# Nanobody mutations against a Ferrovum ribonuclease P protein

The target was the ribonuclease P protein component from an unclassified Ferrovum.

Target sequence: MANEKSFVGCDFNAVLARRCGKRGKLFRLFALPNGLDYGRFGQTVAKKICPKAVSRNYMKRVTRQLFRKHASDLMGLDVVLMHQTPFTSFTYNDVALEFEYLVKAIQSCRDLSSI

Starting nanobody, numbered sequentially along the chain: EVQLQASGGGLVQAGGSLRLSCAASGRTSSISVMAWFRQAPGKEREFVTAILLSDGSTSYTDSVKGRFTISRDNAKNTVYLEMNSLKPEDTAVYYCATLEQFVPFEVSDSDDYDYWGQGTQVTVSS

All structures and changes in binding were computed, and none was confirmed by measurement.

## Ser57→Asn and Ser59→Gly

In the binder's CDR2, both serines lay against target Phe7, and Ser59 hydrogen-bonded to the backbone of target Glu4. The predicted result was a setback relative to the starting design, which remained the baseline. No reliable binding arrangement emerged. Glycine may have removed useful packing, but the two effects were not separated.

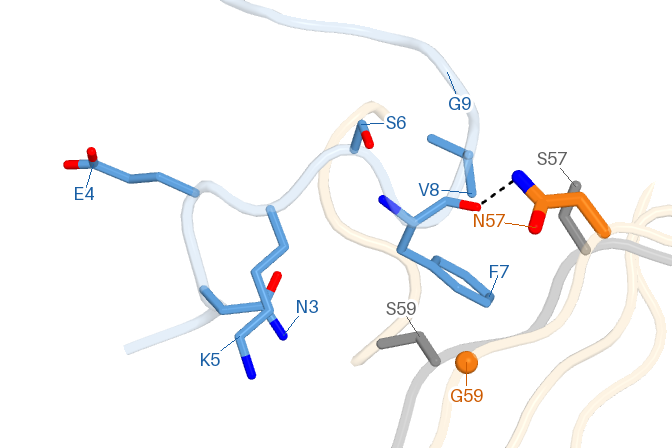
Ser57→Asn and Ser59→Gly near target Glu4 and Phe7, with old side chains gray, new ones orange and target residues blue. Here and below, any dashes link polar atoms that lie close in one sampled model; only those that persist from model to model count as bonds in the text.

## Ser59→Ala

This mutation removed only the hydroxyl of Ser59, the residue contacting target Glu4 and Phe7. It was judged neutral for predicted binding and was not kept. Ala59 touched target Ser6 and Phe7, and the backbone of binder Phe105 gained a hydrogen bond to Ser6. The lost bond to Glu4 appeared dispensable.

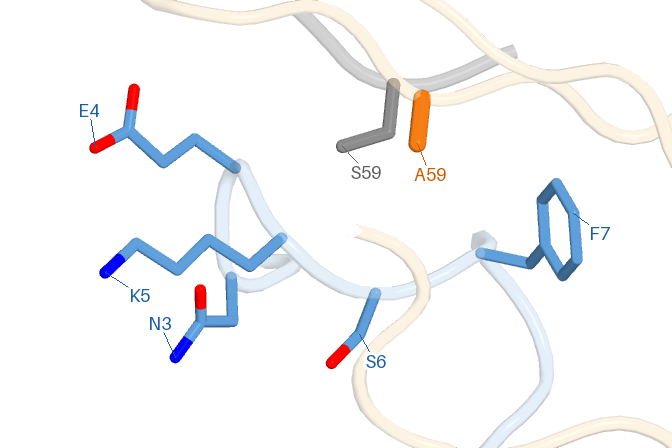
Ser59→Ala beside target Glu4, Ser6 and Phe7.

## Ser59→Ala, Glu106→His and Asp109→Glu

Ser59→Ala was combined with two CDR3 mutations, at Glu106, which grazed target Lys5, and Asp109, which formed a salt bridge with target Lys60. This set outperformed the baseline in the prediction and replaced it.

Ala59 retained contact with target Phe7, while Glu109 had no stable partner. His106 hydrogen-bonded to target Glu4 and packed against it and Phe12. In the binder framework, Phe47 met target Lys5, and Asp62 exchanged its proximity to Glu4 for a salt bridge with Lys5. Replacing an acid near Glu4 with histidine plausibly helped, although that mutation was not isolated.

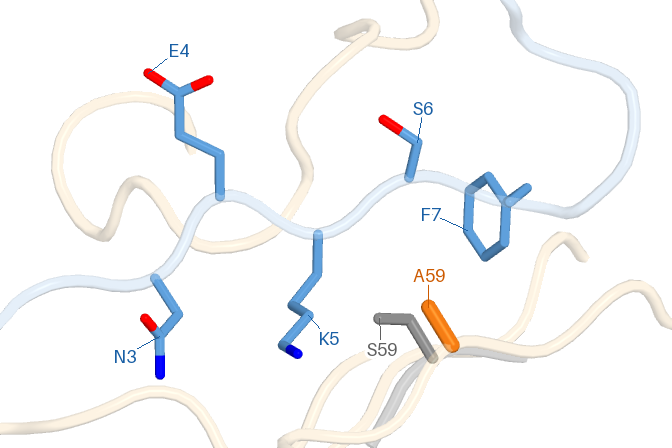
Ser59→Ala in the triple mutant, with target Glu4, Lys5 and Phe7.

## Ser108→Arg

Ser108 in CDR3 hydrogen-bonded to the backbone of target Asn3 and rested against Lys5. Introducing arginine sharply lowered predicted affinity, and the baseline stood. The complex could not be modelled reliably. A long, positive side chain may have crowded this loop or been repelled by Lys5.

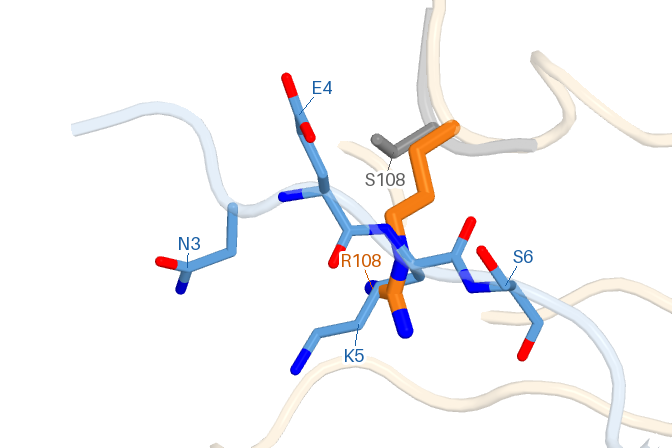
Ser108→Arg laid onto the baseline pose near target Asn3 and Lys5.

## Ser57→Leu and Phe105→Asn

Binder Ser57 touched target Phe7. Phe105 in CDR3 packed among target Cys10, Asp11, Phe12, Arg40, Phe41, Gly42 and Asp78, and its backbone bonded to Ser6 and Phe41. With these mutations, the complex was predicted to form far less readily, and neither was kept. No dependable pose was found. A small, polar asparagine probably filled this pocket poorly, though Leu57 could also have contributed.

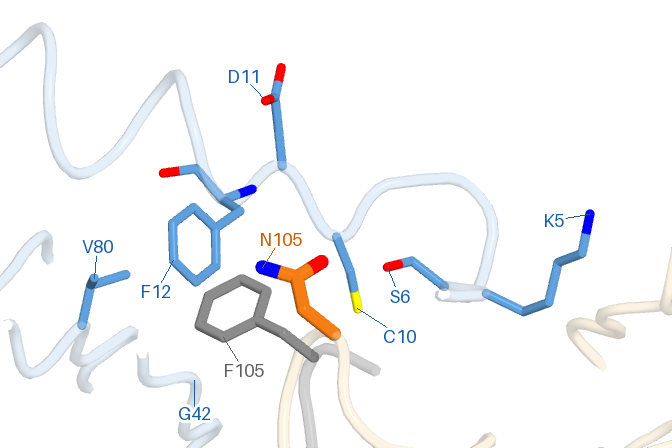
Phe105→Asn superimposed on the baseline pose among target Cys10, Phe12 and Gly42.

## Gln101→Lys, Val103→Thr and His106→Ile

In CDR3, Gln101 brushed target Arg68, and His106 contacted target Glu4 and Phe12. Val103 packed against target Phe7, Tyr38 and Arg40, pairing its backbone with Gly39 and Phe41. This mutant's predicted binding was much weaker than the baseline's, and it was discarded. Its placement was uncertain. Any mutation could have been responsible: lysine added positive charge near Arg68, threonine added polarity beside aromatic rings, and isoleucine could not hydrogen-bond to Glu4.

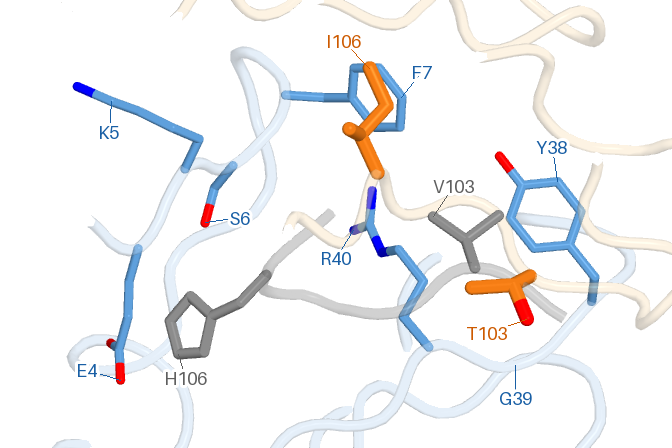
Val103→Thr and His106→Ile laid onto the baseline pose near target Glu4, Phe7 and Tyr38.

## Thr58→Trp and Asp114→Gln

Thr58 in CDR2 made marginal contact with target Phe7, and Asp114 in CDR3 formed a salt bridge with target Arg68. The pair amounted to a predicted setback and was dropped.

Trp58 packed against target Lys5 and Ser6 and made backbone hydrogen bonds with Lys5 and Phe7. However, binder Val33 and Ala50 lost Phe7, binder Phe47 lost Lys5, and neutral Gln114 merely touched Arg68. These losses apparently outweighed the new contacts.

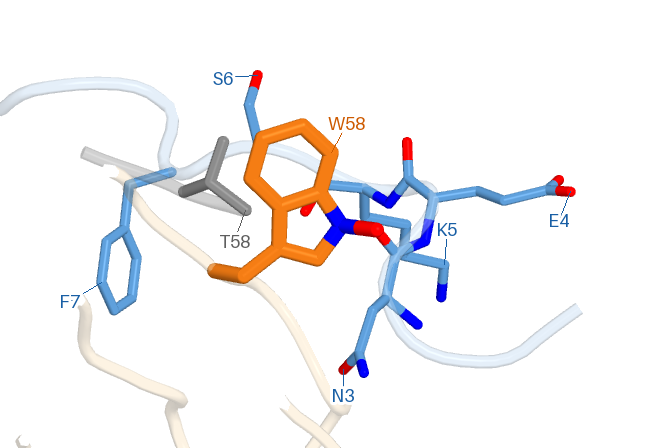
Thr58→Trp alongside target Lys5, Ser6 and Phe7.

## Ser108→Asn and Asp111→Leu

Binder Ser108 contacted target Asn3 and Lys5, while Asp111, also in CDR3, only skimmed target Arg64. The double mutant was judged favorable for predicted binding and became the baseline. Asn108 stayed against Lys5 without the bond to Asn3, and Leu111 reached Asn57 on a target helix. Trading a little-used charge for packing may have helped, but neither mutation was tested alone.

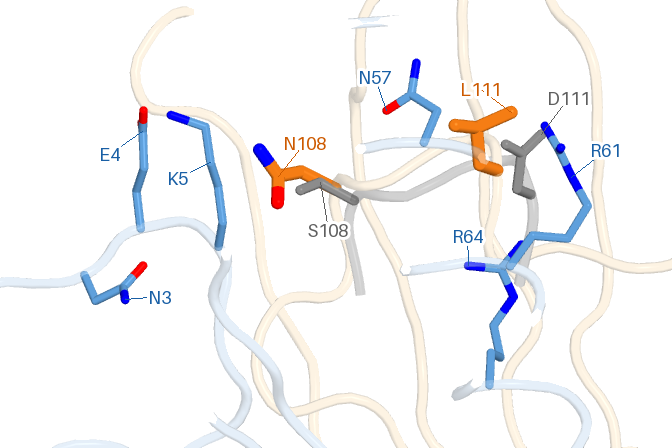
Ser108→Asn and Asp111→Leu with target Lys5, Asn57 and Arg64.

## Phe105→Ile

Binder Phe105 occupied the pocket between target residues Cys10 to Val15 and the strand running from Arg40 to Gly42, also touching Asp78. The isoleucine mutant outranked the baseline in predicted binding and was carried forward.

Ile105 kept the backbone bonds to target Ser6 and Phe41 and most of the packing, but lost Asp11, Val15 and Asp78. Binder Gln101 gained contact with target Arg68, while binder Val103 lost its bond to target Gly39. The contacts did not clearly explain the gain, although a β-branched side chain may have favored the extended backbone that paired with the target strand.

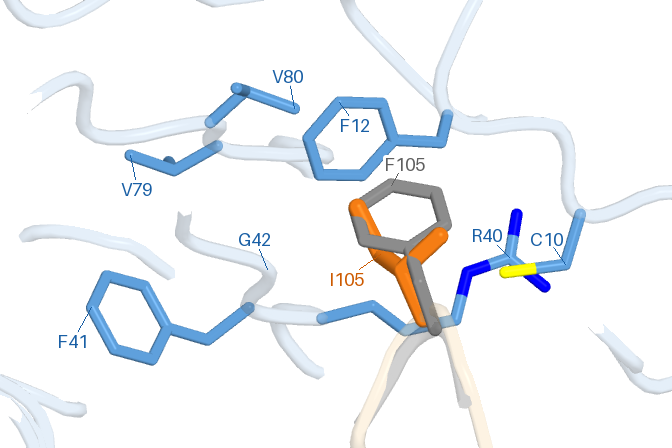
Phe105→Ile among target Cys10, Phe12, Arg40, Phe41 and Gly42.

## Ser57→Ile, Phe102→Tyr and Ile105→Met

Binder Ser57 adjoined target Phe7, and Ile105 filled the pocket by target Phe12. Phe102 in CDR3 lay against the helical target residues Arg64, Phe67 and Arg68. Introducing these mutations greatly lowered predicted affinity, so the baseline was unchanged. No credible pose resulted. Added bulk at position 57, a hydroxyl near Phe67 and a more flexible pocket residue were all possible causes.

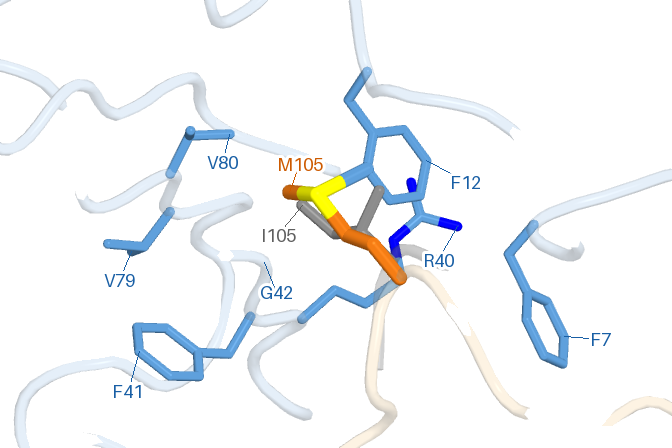
Ile105→Met near target Phe12, Phe41 and Val80.

## Leu52→Ile and Asp112→Ser

Leu52 in CDR2 rested on target Phe7, and Asp112 in CDR3 formed a salt bridge with target Arg64. After these mutations, the modelled complex formed much less readily, and both were rejected. The binder had no well-defined placement. Removing an acid facing a basic helix was a plausible cause, as was altered branching beside Phe7.

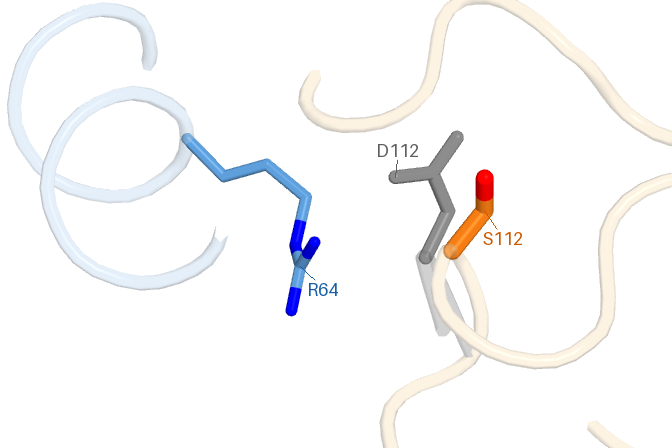
Asp112→Ser overlaid on the baseline pose beside target Arg64.

## Glu109→Phe

Binder Glu109 made only glancing contact with target Lys60. The phenylalanine mutant was predicted to bind far more weakly than the baseline and was set aside. No trustworthy complex was obtained. Even a loosely engaged acid may have supplied useful attraction to Lys60, or the ring may not have fitted.

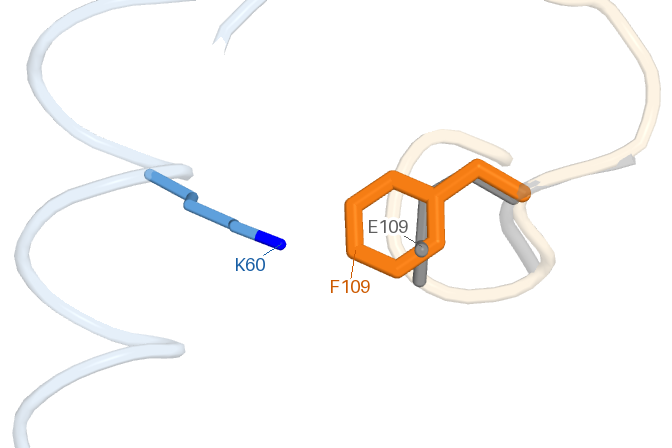
Glu109→Phe laid onto the baseline pose near target Lys60.

## Leu52→Met

Binder Leu52 packed against target Phe7. Its replacement by methionine was a predicted setback and was not retained. Met52 still touched Phe7 and also reached target Tyr38, so the contacts did not account for the decline.

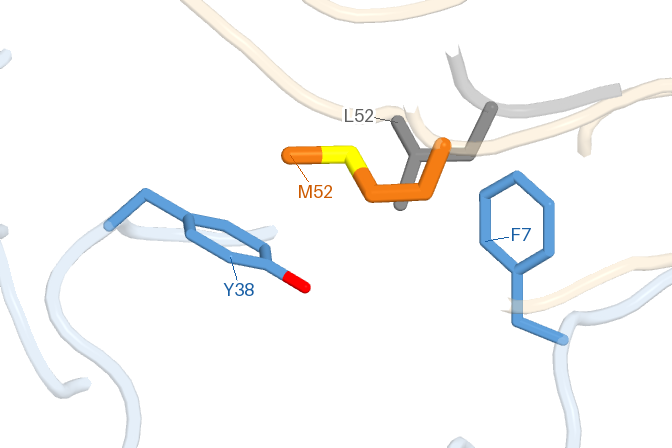
Leu52→Met beside target Phe7 and Tyr38.

## Ala59→Ser and His106→Glu

These mutations restored two starting residues, replacing Ala59, against target Phe7, and His106, against target Phe12. The pair was judged strongly unfavorable for predicted binding, and the baseline held. No reliable pose was found, although the starting design had accommodated both residues. Because serine and alanine had earlier performed alike at position 59, an acid near target Glu4 was the likelier cause.

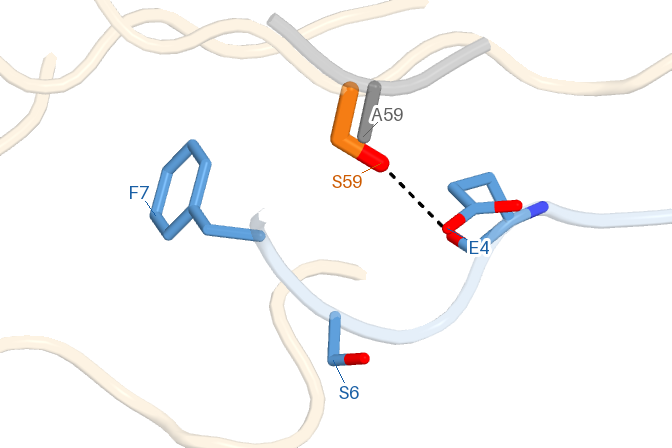
Ala59→Ser near target Glu4, Ser6 and Phe7.

## Asn108→Tyr

Binder Asn108 lay against target Lys5. The tyrosine mutant fell far below the baseline in predicted binding and was not adopted. Its binding arrangement was unresolved. Since serine and asparagine were accommodated here and arginine and tyrosine were not, limited space was a reasonable inference.

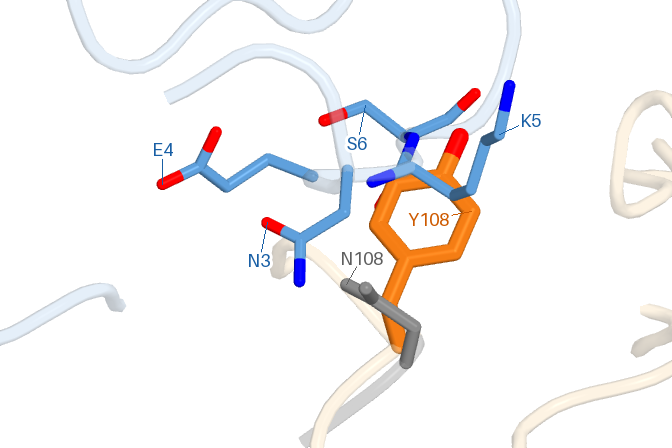
Asn108→Tyr superimposed on the baseline pose near target Asn3 and Lys5.

## Gln101→Tyr and Pro104→Tyr

In CDR3, Gln101 packed against target Arg68, and Pro104 lightly touched target Phe41. Introducing both tyrosines markedly reduced predicted affinity, leaving the baseline in place. No convincing pose emerged. Proline may have shaped the segment that paired with the target strand, or either ring may have been too large.

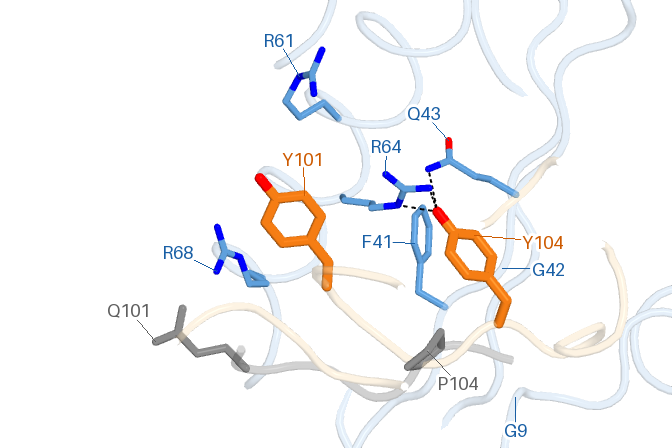
Gln101→Tyr and Pro104→Tyr near target Phe41, Arg64 and Arg68.

## Ala59→Val and Glu109→Asp

Binder Ala59 contacted target Phe7, and Glu109 grazed target Lys60. With these mutations, the complex was predicted to form far more readily, and the mutant became the baseline.

Val59 packed against both Lys5 and Phe7 of the target, and Asp109 restored the original salt bridge with Lys60. Contact with Phe7 shifted from binder Val103 to Pro104, while binder Lys65 came near the like charge of Lys5. Fuller packing and a better-placed carboxylate probably both helped, but their shares were not determined.

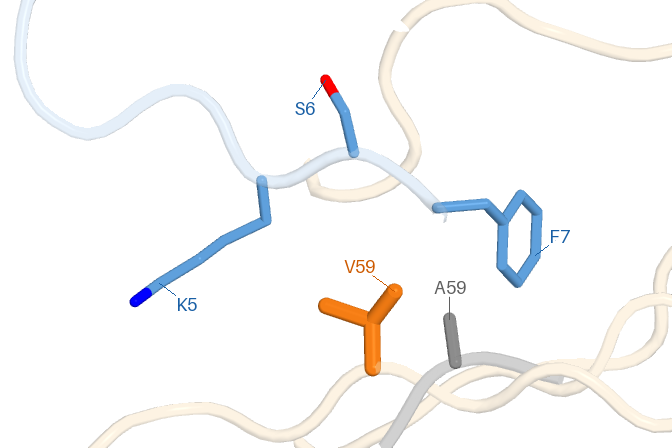
Ala59→Val beside target Lys5, Ser6 and Phe7.

## Resulting design

The best design carried Ser59→Val, Phe105→Ile, Glu106→His, Ser108→Asn and Asp111→Leu, with position 109 returned to aspartate. It was predicted to bind far better than the starting nanobody, through a confidently modelled interface.

Final sequence: EVQLQASGGGLVQAGGSLRLSCAASGRTSSISVMAWFRQAPGKEREFVTAILLSDGSTVYTDSVKGRFTISRDNAKNTVYLEMNSLKPEDTAVYYCATLEQFVPIHVNDSLDYDYWGQGTQVTVSS

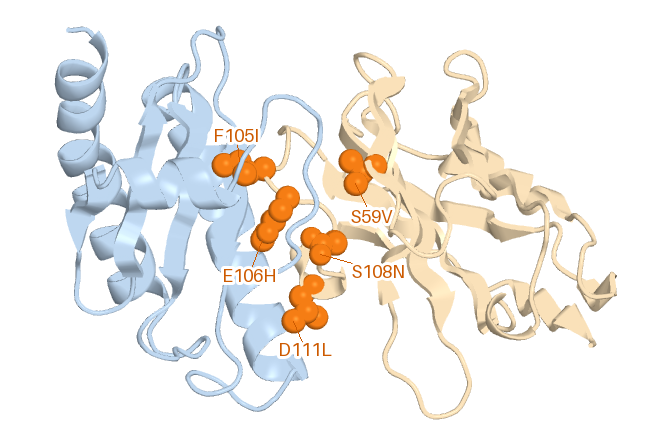
The final complex, with the target pale blue, the binder pale orange and side chains differing from the start shown as orange spheres.

## What the predictions favored

CDR3 carried most of the interface. The backbones of binder Val103 and Ile105 paired with target Phe41, and that of Val107 with target Lys5. The pocket by target Phe12 favored isoleucine over phenylalanine at binder position 105, while binder Phe102 covered target Phe41, Arg64, Phe67 and Arg68.

Around target Phe7, the predictions favored aliphatic binder residues: Val33, Leu52, Val59 and Val107. Near target Glu4 and Lys5, the best design used histidine at position 106 and a compact polar residue at 108. The target's basic helix was matched by acids, with binder Asp109 and Asp112 pairing with Lys60, and Asp114 with Arg64 and Arg68. Neighboring position 111 accepted leucine.

Single mutations argued against large side chains at binder position 108, phenylalanine at 109 and methionine at 52. Combined mutations gave less certain grounds to avoid replacing Ser57 or Pro104, placing a polar residue at 103 or 105, returning an acid to 106, or neutralizing Asp112 or Asp114.